User: What surface of myelin P2 protein does this 66-residue minibinder cover?

Target: MSNKFLGTWKLVSSENFDDYMKALGVGLATRKLGNLAKPRVIISKKGDVITIRTESTFKNTEISFKLGQEFEETTADSRKTKSIVTLSRGSLNQVQKWDGKETTIKRKLVDGKMVEECKMKGVVCTRIYEKV

Starting binder: SEARRRYLEDLGQLLQMYAEIDMLQRLLRDNPGLPPQEERDIRALLRRLQRMAPVQEVKVIRAANQ

The two are predicted to dock like this:
């Protein structure tokens, strides 16, 4: 099941991403770029370490972690978070915590596509990726 | 062919950079009253993309000659 996440994914659909970014406190310029971007997400595994790399024309980010183990993350929008990723019923569930705030990013597989659901302060954003 | 696929990917990235540059330029033009910090952030992002685009142009040209 975890092997089905491995590979390279390209964004094909995005809903409510601007509102999600606003809820995170992302500034206007970065939101405009985020709304226009069609990032590539590369998920790989080496032993127990999972790496999620996000590539776009403007910015590249990368996280590496073991499931269930907290790690520090600097996000694309420059938050420094304490993050943890777990696997439950085939979904990768990421929690980011910073400054007393929290956001969640759930990744699941639906009909061969990766559906990414991001939640912050009641805002729900859905982004869909296809494997390349 | 793999060469054609690589060329199309590199071209797609370049067109994306042009779209981002155009959008940021329009944002500055259409919003002359932006707070100074936000304007500086937009101009910094614009400069970064404008520096990246010529490098990507060369990459596209090289891919086209494969």

Reply: It covers a largely hydrophobic helical patch, formed by target residues L28, A29, T30, K32, L33 and L36, and the neighbouring loop residues A37, K38, T57 and F58. The structures and binding effects here are a model's predictions, presumably reasonable but never measured.

User: Each round is compared with the best so far, the working design. If L45Q goes into the binder, is the complex more or less stable?

Reply: Far less stable, by prediction. L45, on the binder's second helix, rests against target L33. With glutamine there is no reliable binding pose, plausibly because a polar amide suits that greasy spot poorly.

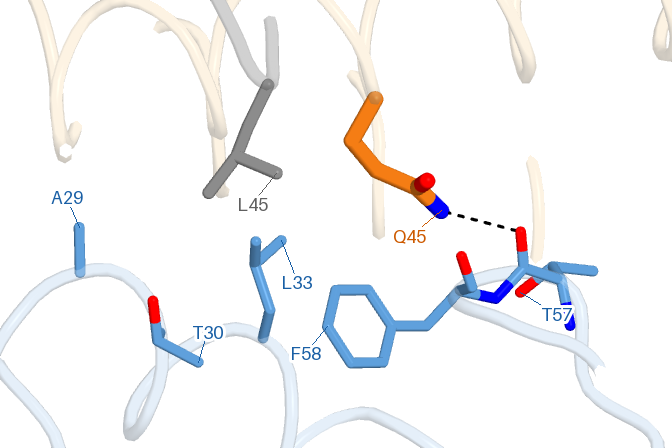
L45Q, with the old side chain gray, the new one orange, and target A29, T30, L33, T57 and F58 blue. The close-ups each come from a single predicted structure, whose polar contacts are dashed; some don't hold up in repeat predictions, and the text doesn't count them.

User: True or false: L45R weakens binding.

Reply: True, predicted binding is far weaker. Arginine also leaves the binder's placement uncertain. Both results suggest that target L33 needs a nonpolar partner here, and L45 stays.

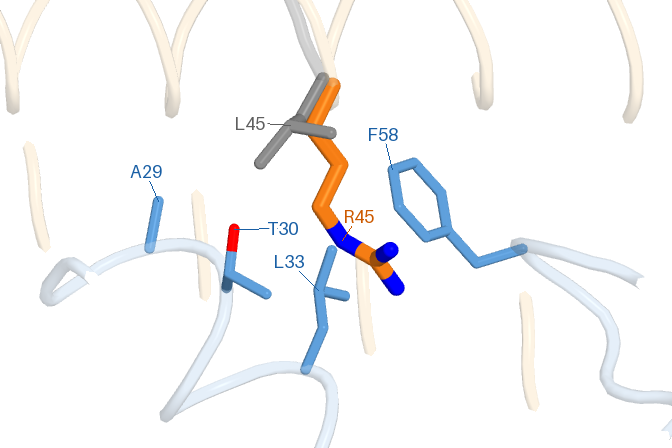
L45R, overlaid on the earlier pose, near target A29, T30, L33 and F58.

User: Verdict on M23W?

Reply: Strongly detrimental in the model. M23, on the binder's first helix, lies against target K32, L33 and L36. The tryptophan variant cannot be placed with confidence, perhaps because its rigid rings need more room than a flexible methionine.

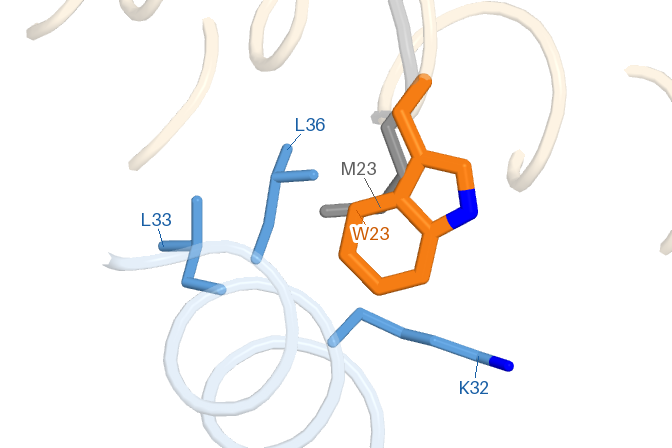
M23W, overlaid on the earlier pose, beside target K32, L33 and L36.

User: Does E20G make the complex more or less stable?

Reply: Far more stable, as computed, so E20G enters the working design. On the first helix, E20 lies against target L33 and L36 and hydrogen-bonds to T57, whereas glycine only grazes L33, L36 and F58. Binder Q16 now reaches target F58, and binder A19 meets target L36. Meanwhile, binder M23 loses target L36, and binder E38 loses its hydrogen bond to the target's L28 backbone. Removing a charged side chain from between hydrophobic surfaces probably lets the helix settle better.

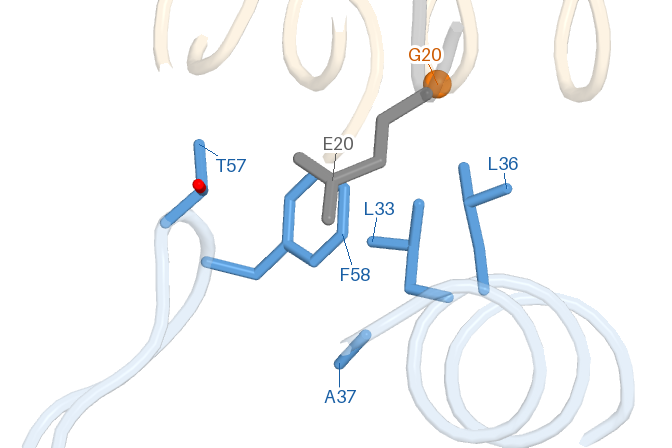
E20G among target L33, L36, A37, T57 and F58.

User: True or false: Q16Y makes it a weaker binder.

Reply: True, it is expected to be much weaker. Q16, on the first helix, hydrogen-bonds to the target's L36 backbone and leans on T57 and F58. Tyrosine keeps target T57 and reaches K38, but gives up the hydrogen bond and F58, which apparently matter more.

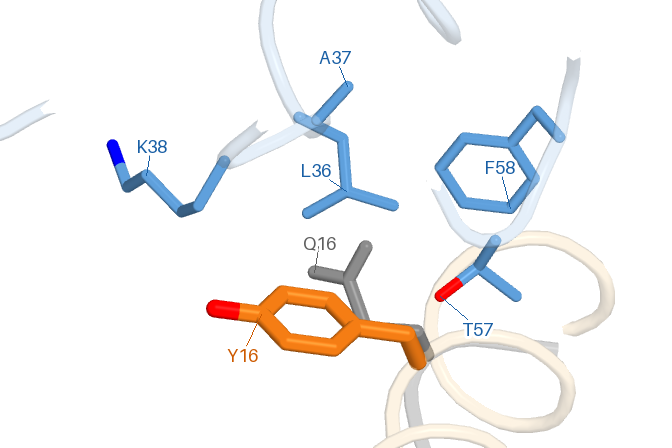
Q16Y with target L36, A37, K38, T57 and F58.

User: What is the verdict on R48L?

Reply: Predicted to be neutral. In the working design, R48 on the second helix hydrogen-bonds to the backbone of target F58, while leucine makes no lasting contact. That bond seems to contribute little. With nothing gained, R48 stays.

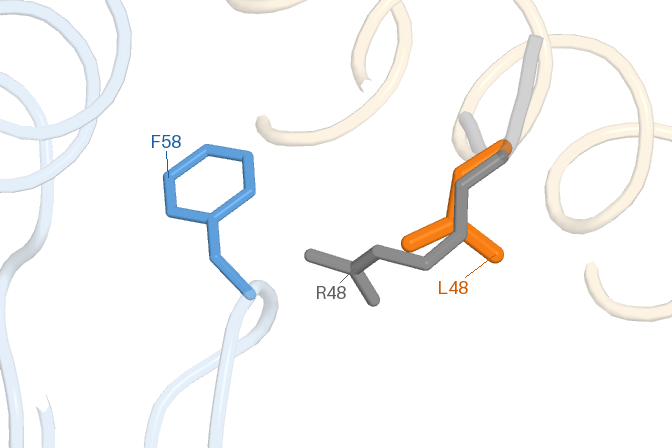
R48L near target F58.

User: With L27K, is the complex more or less stable?

Reply: Much less stable in the prediction. L27, on the first helix, sits against target L28 and K32, and lysine yields no dependable pose. A positive charge is probably unwelcome beside a leucine and another lysine.

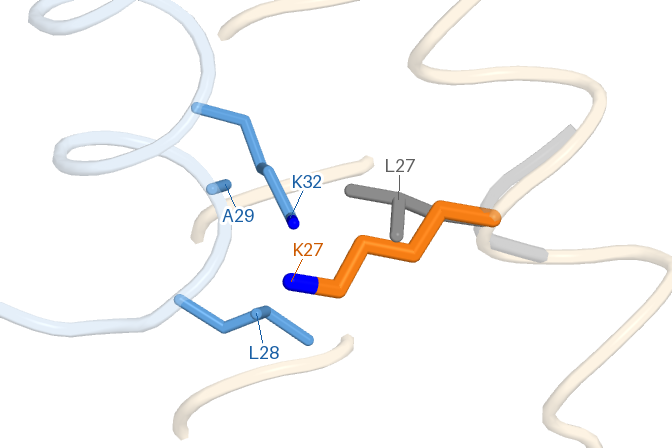
L27K, overlaid on the earlier pose, with target L28, A29 and K32.

User: True or false: L27M loosens the binder's hold.

Reply: True, modelled binding is weaker, though the loss is smaller than with lysine. Methionine keeps target L28 and K32 and adds A29, and binder Q16 gains a hydrogen bond to target T57. These contacts don't explain the decline; leucine's branched, less flexible shape may simply fit better.

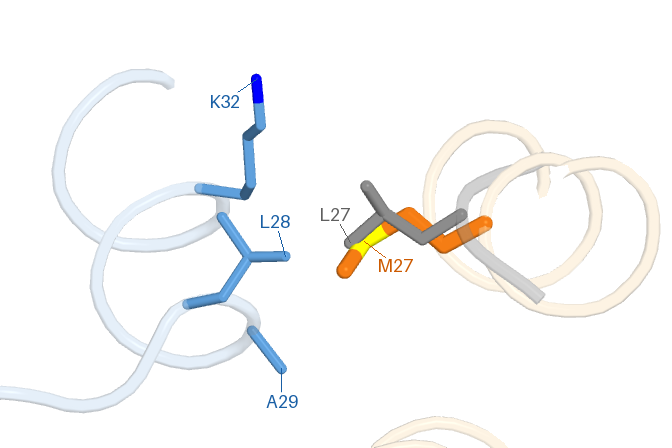
L27M beside target L28, A29 and K32.

User: Verdict on M23D?

Reply: Highly detrimental, as modelled. Methionine covers target K32 and L33, but aspartate only brushes L36. Binder Q16 trades its hydrogen bond to target L36 for one to T57, and binder L49 picks up target L33. A short, charged side chain seems a poor replacement for that nonpolar cover, even with a lysine nearby.

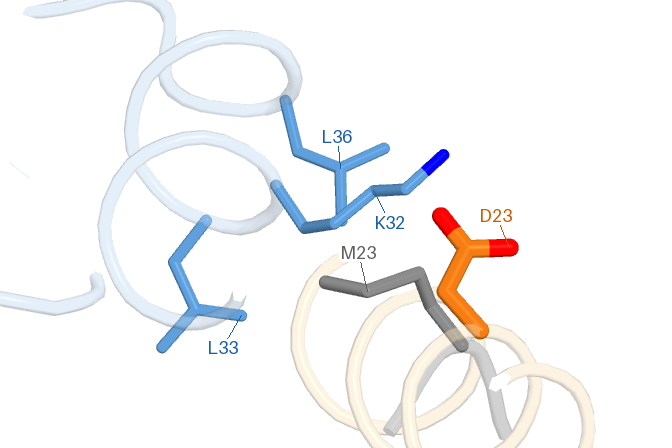
M23D with target K32, L33 and L36.

User: If I42T goes in, is the complex more or less stable?

Reply: More stable, by prediction, and I42T joins E20G in the working design. At this second-helix position, both side chains rest on target A29, and elsewhere binder L27 loses target K32. The contacts leave the gain unexplained, although a smaller, more polar residue may sit more comfortably here.

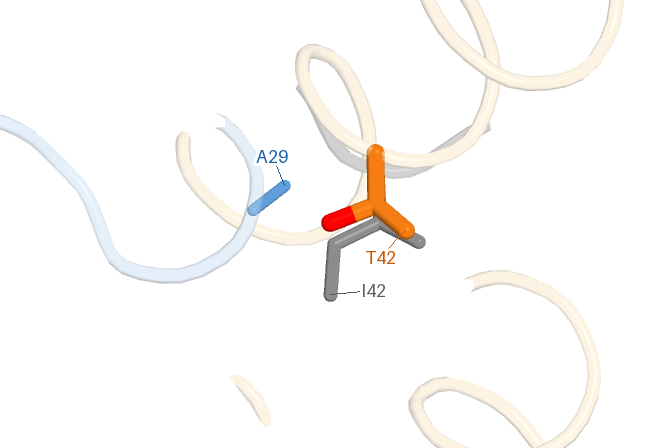
I42T next to target A29.

User: True or false: G20F weakens binding.

Reply: True, computed binding is far weaker. Where glycine hardly meets the target, phenylalanine presses on L33, L36 and T57. Binder L45 and R48 gain packing against target F58, but binder A19 loses target L36. Binder Q16 loses target F58 and shifts its hydrogen bond from the L36 backbone to T57. Since glutamate and phenylalanine both fare poorly, bulk seems to be a problem here even without charge.

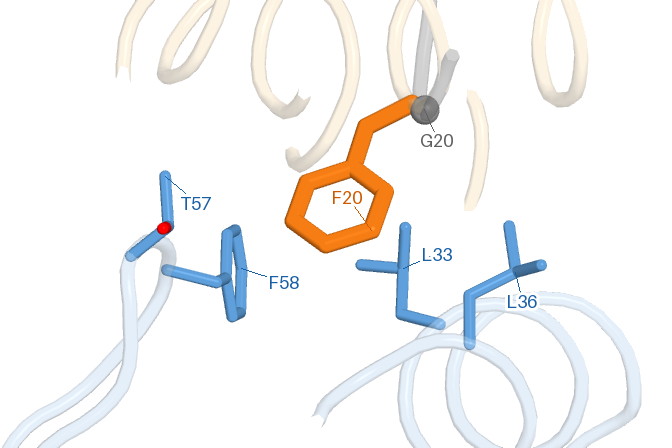
G20F among target L33, L36, T57 and F58.

User: And the verdict on E38D?

Reply: Neutral in the model, so E38 stays. Either acid at this second-helix position only skims target L28, which may be why length matters little. Binder L24 and T42 lose target A29, while binder L49 gains target L33.

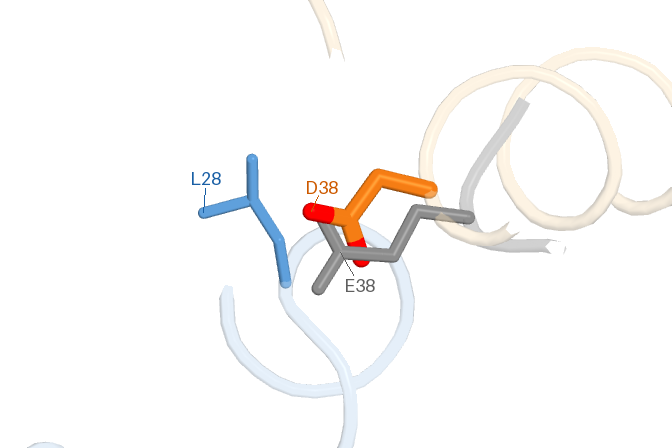
E38D near target L28.

User: Does M23L leave the complex more or less stable?

Reply: About equally stable, as predicted. Leucine keeps target K32 and exchanges L33 for L36, while binder L49 takes up target L33. Alongside tryptophan and aspartate, this suggests that the position suits a medium-sized hydrophobic residue. The working design keeps M23.

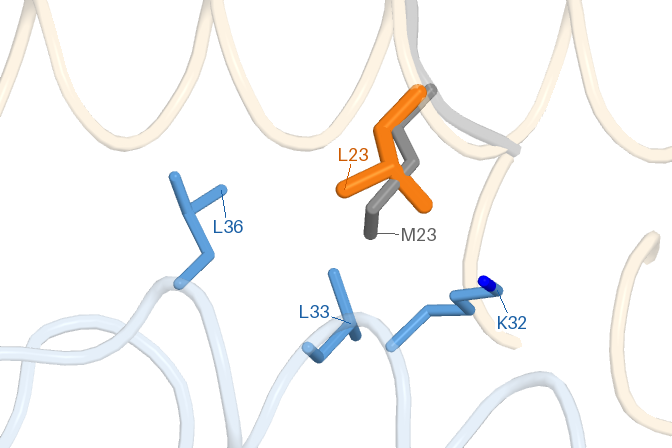
M23L beside target K32, L33 and L36.

User: True or false: A19L makes it a weaker binder.

Reply: False; predicted binding barely shifts. On the first helix, alanine and leucine both touch target L36, and binder L49 gains target L33. Alanine may already supply the useful contact, and it stays.

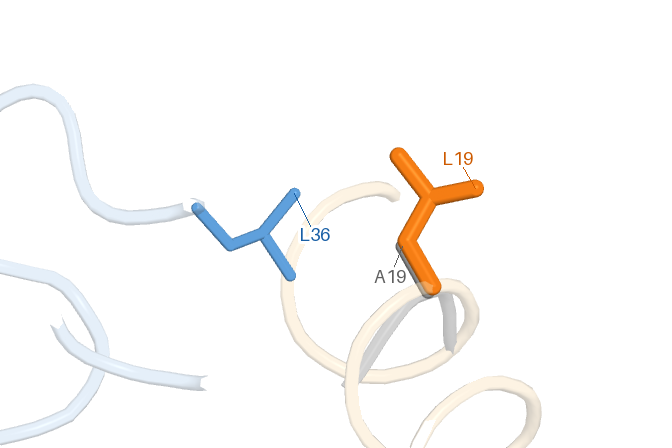
A19L next to target L36.

User: Verdict on L34A?

Reply: Neutral, as computed. L34 lies in a binder loop and just brushes target L28, while alanine has no consistent contact. There is presumably little to lose, and the substitution is not carried forward.

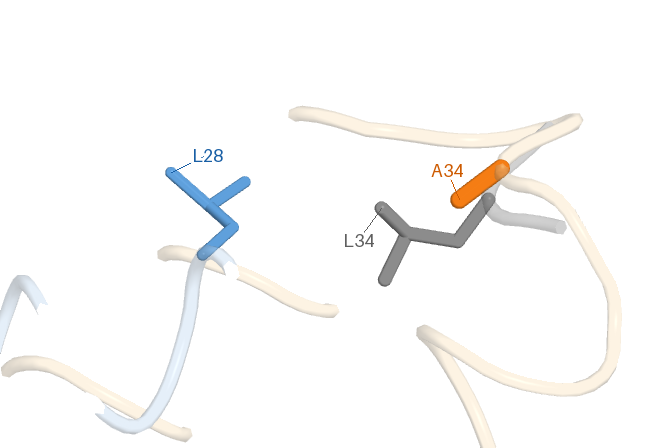
L34A near target L28.

User: With A19M, is the complex more or less stable?

Reply: About equally stable in the model, so A19 remains. Methionine meets target L36 as alanine does, and binder L49 again reaches target L33. The position appears to have room for longer side chains without rewarding them.

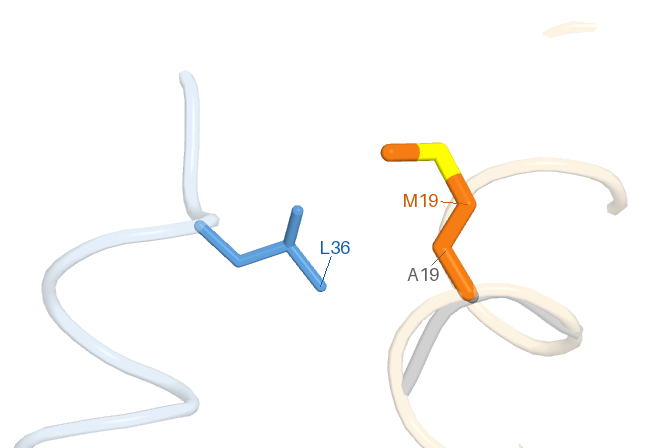
A19M beside target L36.

User: True or false: R48I weakens binding.

Reply: False; expected binding hardly changes, and R48 is kept. Isoleucine drops the hydrogen bond to the backbone of target F58 and finds no stable contact in its place. As with leucine, that bond looks dispensable.

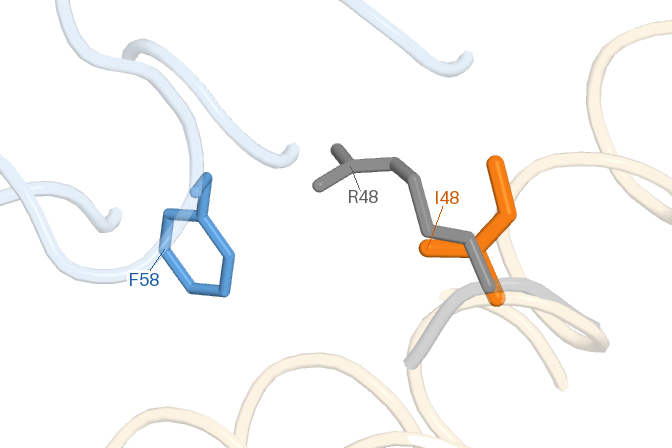
R48I near target F58.

User: Which design ranks highest overall?

Reply: E20G+I42T, which is predicted to bind far better than the start and has a confidently modelled interface.

Its sequence: SEARRRYLEDLGQLLQMYAGIDMLQRLLRDNPGLPPQEERDTRALLRRLQRMAPVQEVKVIRAANQ

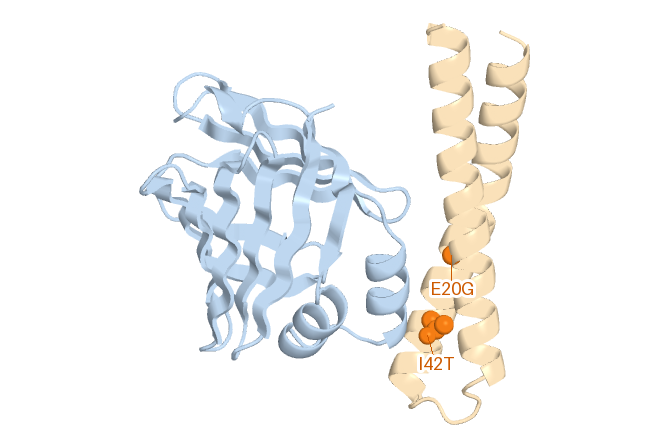
The whole complex, with the target pale blue, the binder pale orange and E20G+I42T marked by orange spheres.

User: What does this target want from a binder?

Reply: The predictions favor medium-sized hydrophobic side chains over the helical patch. Binder M23 covers target K32 and L33, binder L24 and L45 cover target A29 and L33, and binder L27 covers target L28 and A29. Leucine is the best residue tried at binder positions 27 and 45, and it matches methionine at 23.

Along the target's loops, binder M17 meets T57 and binder L49 meets F58, though neither binder position is varied, nor is 24. Glutamine is favored over tyrosine at 16, where it hydrogen-bonds to the target's L36 backbone. The predictions also favor glycine at 20 and threonine over isoleucine at 42, while binder positions 19, 34, 38 and 48 tolerate the substitutions tried.

They argue against bulk at 20, a large ring at 16 or 23, charge at 23 or 27, and polar or charged side chains at 45.